How could a small protein displace water from a surface that mixed greasy side chains with charged and polar ones? Burying the greasy groups would pay, but every polar group covered along the way would need a new partner. That was the problem posed by the probable small nuclear ribonucleoprotein Sm D2, a eukaryotic member of a family that forms rings around spliceosomal RNAs. Every structure and outcome here came from computation, so the rankings reflected predictions and no measured affinity.

The target sequence was: MSRMNDETMEDKPDDSNGPLSILMDSVNNNTQVLINVRNNKKLLGRVRAFDRHCNMVLENVKEIWTEVPKTAKGKKKAKPINKDRFISKMFLRGDSVILVLKNPLGAPPQAN

The starting design, an 82-residue minibinder, was: SSEETIKELFRKLARLVRKLREDDADYEEISRQINEVLKELKRQFPDAVVQYLIPPDPNKGRPVPAILIRVTSKEIAEALIQ

Modelled complex:
Amino acid sequence: MSRMNDETMEDKPDDSNGPLSILMDSVNNNTQVLINVRNNKKLLGRVRAFDRHCNMVLENVKEIWTEVPKTAKGKKKAKPINKDRFISKMFLRGDSVILVLKNPLGAPPQAN
Amino acid sequence: SSEETIKELFRKLARLVRKLREDDADYEEISRQINEVLKELKRQFPDAVVQYLIPPDPNKGRPVPAILIRVTSKEIAEALIQ
Repeated sequence: MSRMNDETMEDKPDDSNGPLSILMDSVNNNTQVLINVRNNKKLLGRVRAFDRHCNMVLENVKEIWTEVPKTAKGKKKAKPINKDRFISKMFLRGDSVILVLKNPLGAPPQAN
Repeated sequence: SSEETIKELFRKLARLVRKLREDDADYEEISRQINEVLKELKRQFPDAVVQYLIPPDPNKGRPVPAILIRVTSKEIAEALIQ
């Protein structure tokens, strides 16, 4: 008898185009998603688990943001500096999620 | 350019969703603006799939959308990562 996390999709018609299909595709196909988060950072990673509130466990995450150097007085003359760091696994609260984009062709090699 | 246009639409969308999450947000007006951006996004980039999620906030009583979009063009997807 199959069970486990089945509640994440049993509540409804699942026309494969349902709102969470992008997250389910990431779990099933090990593909990356790009997530805009409330703190103006972007997360590029793979979804391992999610729920109907967009709470997520992400893996192999590249966290991306920009900073403006302090000495530049805050004018447009200062060029933003791109920063990133890698996070092997993280939990993301769904209420921090602004946008989720499926990156159809930018997935790295499928090591797992 | 198409790349610049889609970037601007996504930035506007993200800004509107952030405003919608603020305590004093005018939910109806911001939702109207979000829908207009989504219409324009779908018109100019029909390959994008835009989906709304209704967050479960039992104490607030209003939906706050999380928007999930499928992008089928590699060039556009890479531009959005920048």

This was the first parent sequence, and it had no reliably predicted position on the target. Each mutant was compared with the parent sequence of the moment and replaced it only by ranking better.

The first mutant swapped R to Q at position 18, in the binder's first helix, and ranked about the same. A positive charge was gone, but neither version docked convincingly.

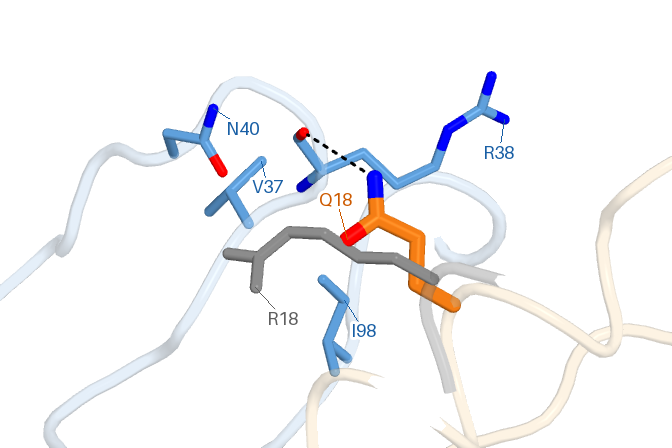
R to Q at binder position 18 near target V37, R38, N40 and I98, with the old side chain gray, the new one orange and target residues blue. Throughout, dashed lines are the polar contacts of just the one model drawn; the discussion ignores those that don't recur across predictions.

Swapping I to V at position 69, in the second strand, also left the ranking level. The side chain was a carbon shorter, and the placement stayed uncertain.

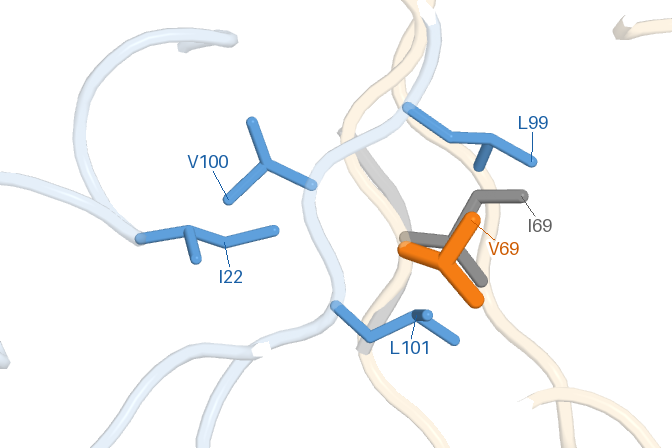
I to V at binder position 69, with target I22, L99, V100 and L101.

Back in the first helix, A to V at position 14 made no appreciable difference. The added nonpolar bulk brought no dependable binding mode.

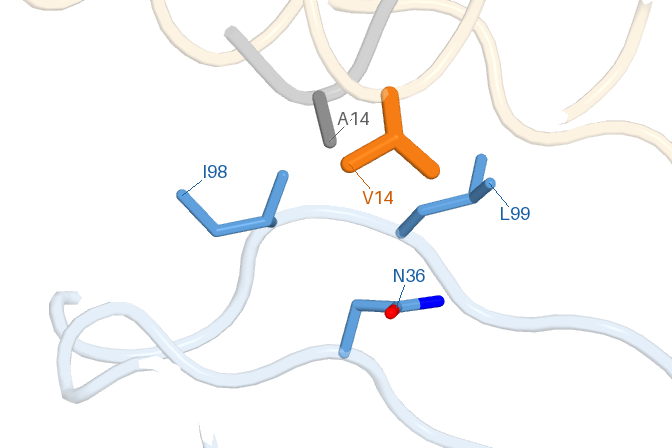
A to V at binder position 14, with target N36, I98 and L99.

The next mutant, T to E at position 72, tied with the parent sequence. A negative charge in this loop did not settle the binder onto the target.

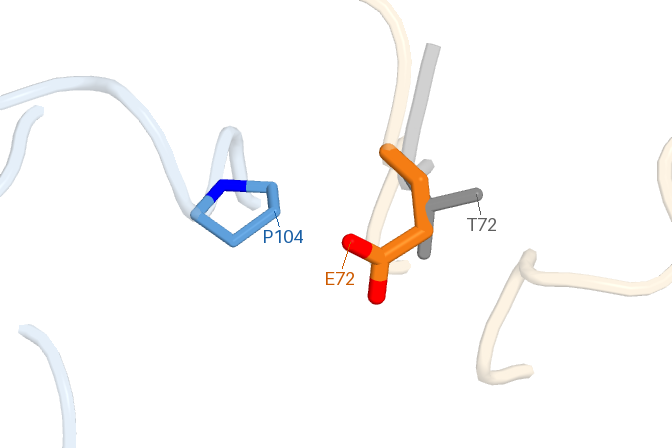
T to E at binder position 72, with target P104.

With L to G at position 80, the design ranked worse. No trustworthy contacts were available to explain why, though glycine tends to destabilize helices and may have loosened the binder's third.

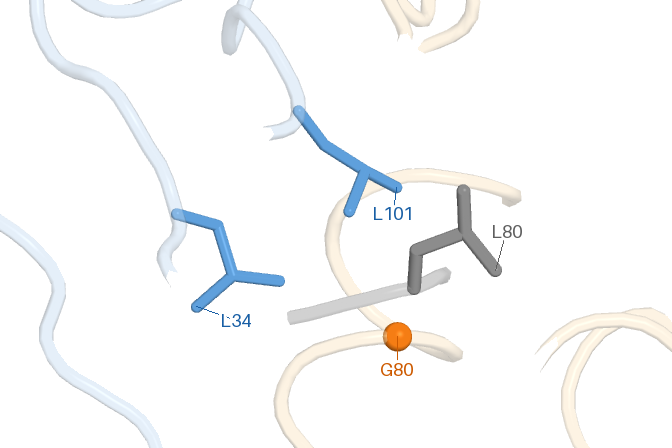
L to G at binder position 80, with target L34 and L101.

Changing L to W at position 68 left predicted binding much as it was. A large aromatic ring on the second strand did not resolve the docking.

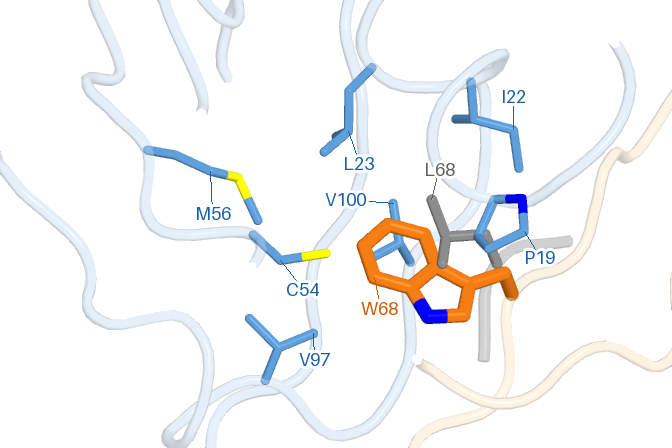
L to W at binder position 68, with target residues including P19, I22, L23 and V100.

A double mutant, A to L at position 14 and Y to W at position 52, ranked about level too. It enlarged side chains in the first helix and first strand without defining an interface.

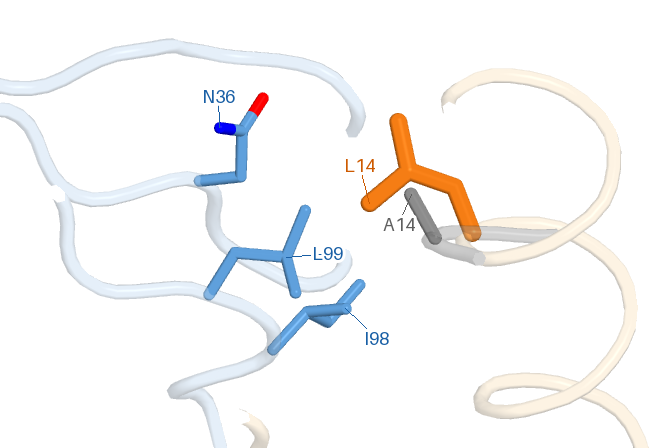
A to L at binder position 14, with target N36, I98 and L99.

Then came T to F at position 72, which was expected neither to help nor to hurt. Like the glutamate before it, a ring in this loop left the complex ill defined.

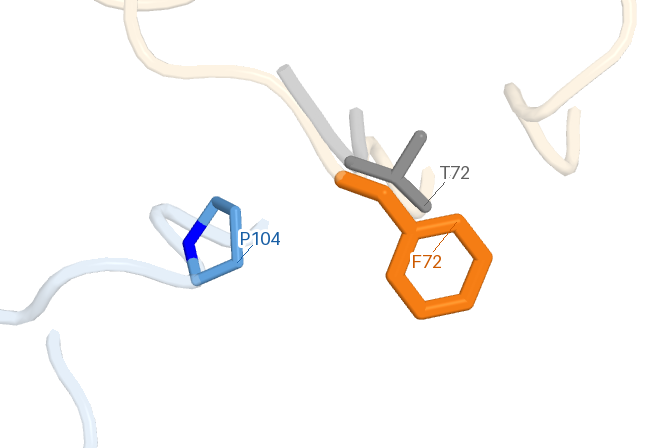
T to F at binder position 72, with target P104.

In the third helix, I to F at position 81 did not shift the ranking. One hydrophobic shape replaced another, and the binder's location remained in doubt.

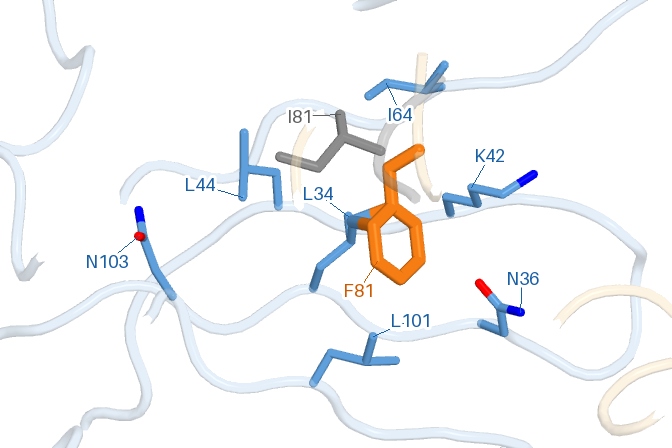
I to F at binder position 81, with target residues including L34, K42 and L44.

Combining V to A at position 17 with L to T at position 68 gave another tie. Both swaps removed hydrophobic surface, but with no credible complex, the tie said little about what these positions needed.

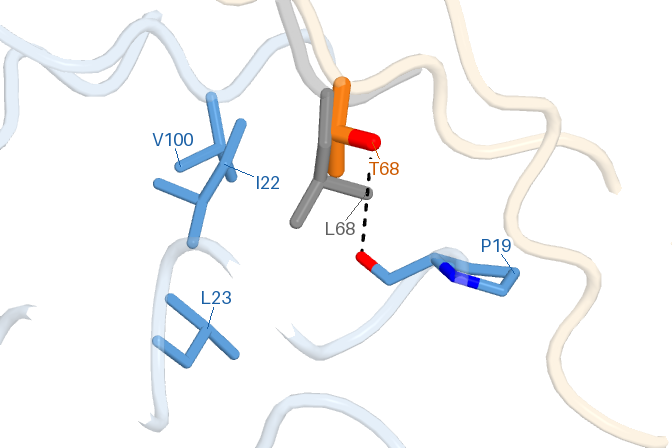
L to T at binder position 68, with target P19, I22, L23 and V100.

The mutant with L to Y at position 53 and E to W at position 75 ranked better and became the parent sequence. Now there was an interface to read. The binder's Y53, on its first strand, lay against target P19, L20 and C54 and made a hydrogen bond to the backbone of target R52. Tyrosine plausibly suited this spot by offering a nonpolar ring with a polar tip. W75, in the third helix, had no persistent contact with the target, but the swaps came together, so neither could claim the gain alone.

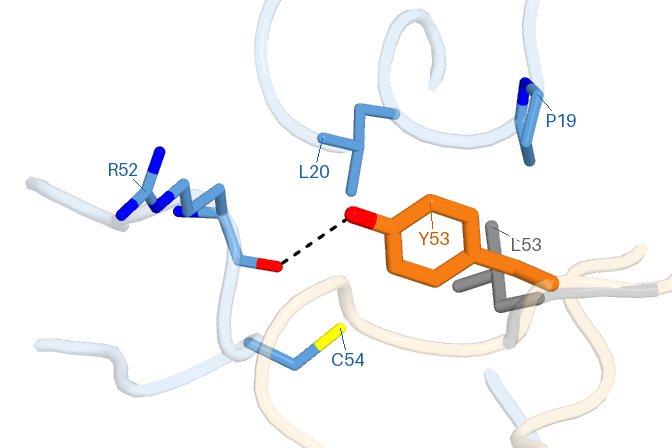
L to Y at binder position 53, with target P19, L20, R52 and C54.

Next, A to I at position 14 arrived with Q to Y at position 51, and predicted binding was stronger, so both were kept. The binder's A14 had touched only target L99, whereas I14 also reached N36 and I98. On the first strand, Q51 had rested on target P19 and hydrogen-bonded to the backbone of N17. Y51 gave up that bond and covered target G18, P19 and I22. Elsewhere, binder F10 met target L99, while binder L68 lost target L20.

Broader nonpolar burial was a likely reason, though the two swaps were never separated. Valine and leucine at position 14 had brought no gain earlier, perhaps because there had been no settled interface to enlarge.

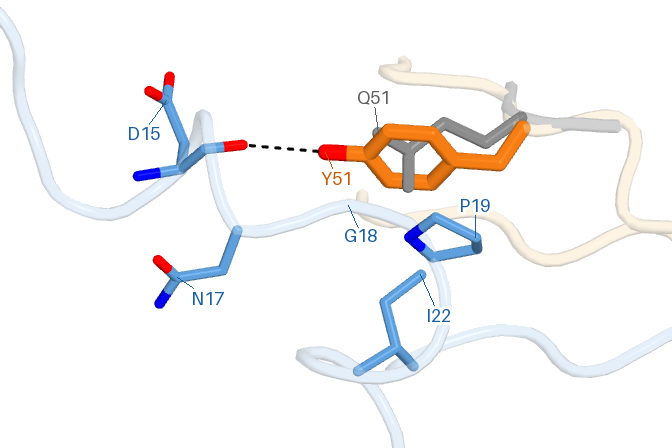
Q to Y at binder position 51, with target D15, N17, G18, P19 and I22.

Swapping V to R at position 64 ranked far better, and this mutant took over as the parent sequence. The loop valine had leaned on target D95, offering its carboxylate nothing in return. Arginine formed a salt bridge with it, and that match of charges probably contributed. Binder A66 also came to rest on target V97, and binder R70 no longer sat close to the like charge of target K102.

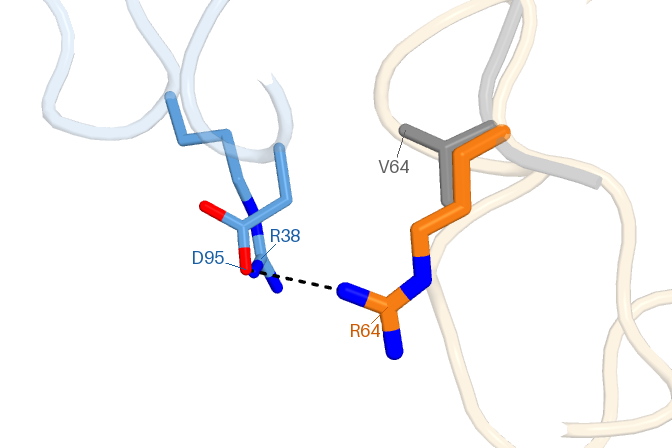
V to R at binder position 64, with target R38 and D95.

The mutant carrying R to H at position 18 and P to M at position 65 ranked far worse and was dropped. The binder's R18 had hydrogen-bonded to target N40 and the backbone of V37 while lying against N40 and I98. The shorter histidine touched R38 and I98 but made neither bond. Loop position 65 only grazed target V97 with either side chain. Binder R21 picked up target R38, but binder I14 lost target N36, and binder A66 lost target V97.

The missing hydrogen bonds were a plausible cause, although removing proline could also have slackened the loop. Glutamine at position 18 had been tolerated, but in a design with no established interface to lose.

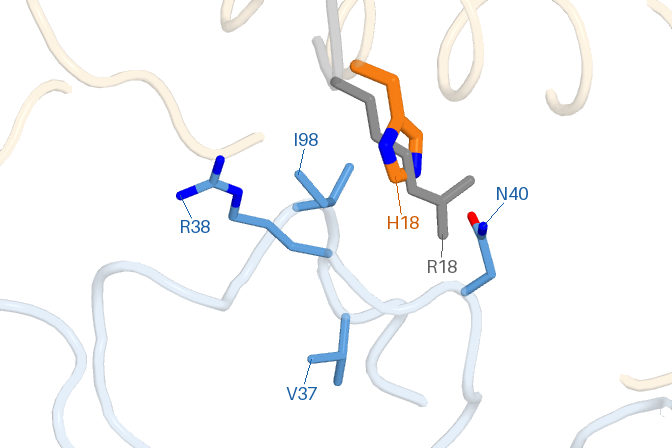
R to H at binder position 18, with target V37, R38, N40 and I98.

The swap of A to M at position 77 was expected to help, and it was carried forward. From the third helix, alanine had touched target P104 and L105. Methionine instead spread across target Q32, V33, L34, L101, K102 and N103, suggesting that a long, flexible, nonpolar chain fitted where a methyl group fell short. Binder F10, L13 and R21 also gained contact with target L101, L99 and I98, respectively.

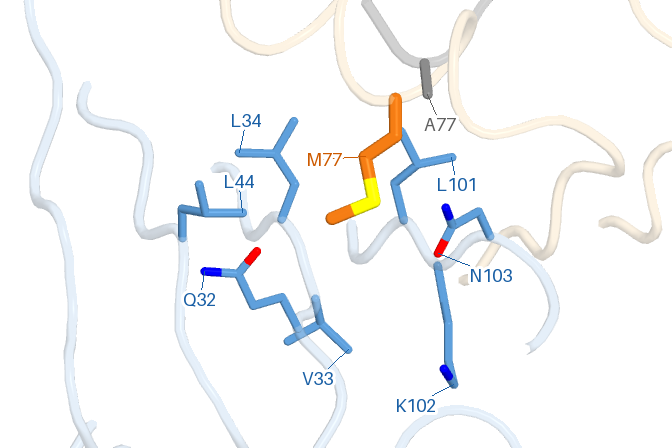
A to M at binder position 77, with target residues including Q32, V33, L34, L101, K102 and N103.

With P to I at position 55, predicted binding was weaker, and the parent sequence stayed. The loop proline had rested on target H53, and isoleucine touched both H53 and C54. The contacts did not explain the decline. Perhaps proline's rigidity had held the loop in a useful shape.

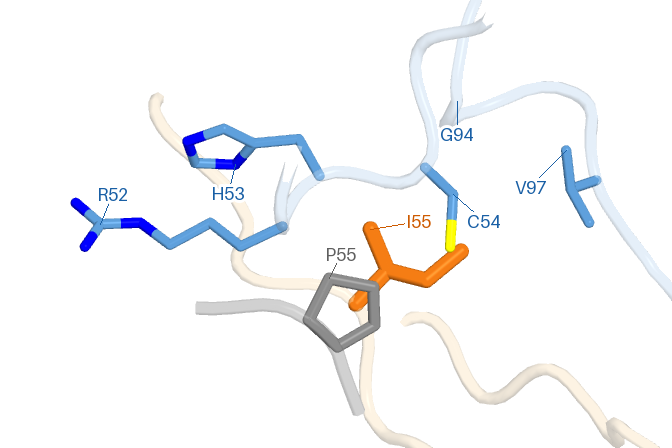
P to I at binder position 55, with target residues including R52, H53 and C54.

Pairing P to I at position 55 with I to L at position 69 ranked far worse than the parent sequence, and both were discarded. Binder I55 again touched target H53 and C54. L69 kept the backbone hydrogen bonds to target V100 and K102 and the contact with L101, and added L99. Binder P58 gained target H53, but binder F10, P56 and V71 lost their packing against target L101, R52 and N103, respectively.

Since the loop swap alone had cost less, leucine appeared to add harm in this setting. Isoleucine branches next to the backbone, a shape that favors strands. Valine shares that shape, though its earlier tie, without a defined complex, was weak evidence.

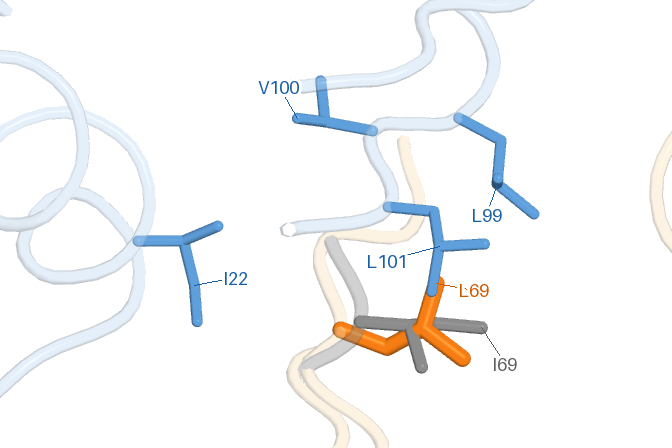
I to L at binder position 69, with target I22, L99, V100 and L101.

The best design overall was therefore the mutant that introduced M77, which also carried I14, Y51, Y53, R64 and W75. It ranked far better than the start and had a confidently predicted interface.

Its sequence was: SSEETIKELFRKLIRLVRKLREDDADYEEISRQINEVLKELKRQFPDAVVYYYIPPDPNKGRPRPAILIRVTSKWIMEALIQ

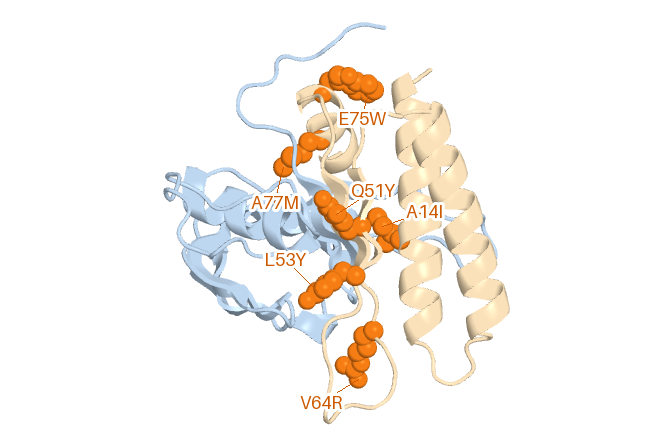
The whole final complex, with the target pale blue, the binder pale orange and side chains that differ from the start as orange spheres.

So what did this target want? The predictions favored a binder strand paired with the target's own, with binder I67, I69 and V71 making backbone hydrogen bonds to target I98, V100 and K102. Around that spine they favored nonpolar cover. Binder F10, L13, I14 and V17 covered target I98, L99 and L101, while M77, L80 and I81 covered the patch around target L34, L44 and L101. Binder Y51, Y53 and L68 lay against the target helix running from P19 to L23.

At the rim, the predictions favored long, polar side chains. Binder R18 bonded to target N40 and nearby backbone, and binder R70 paired with target D25. Arginine was also strongly preferred to valine at binder position 64, beside target D95, although the final model showed only packing there.

The predictions argued against glycine at binder position 80 and isoleucine in place of P55. Less certainly, because those swaps had company, they argued against leucine at 69, and histidine at 18 together with methionine at 65. Extra contact alone did not guarantee a better rank: the favored side chains seemed to suit both the target's chemistry and the binder's own backbone.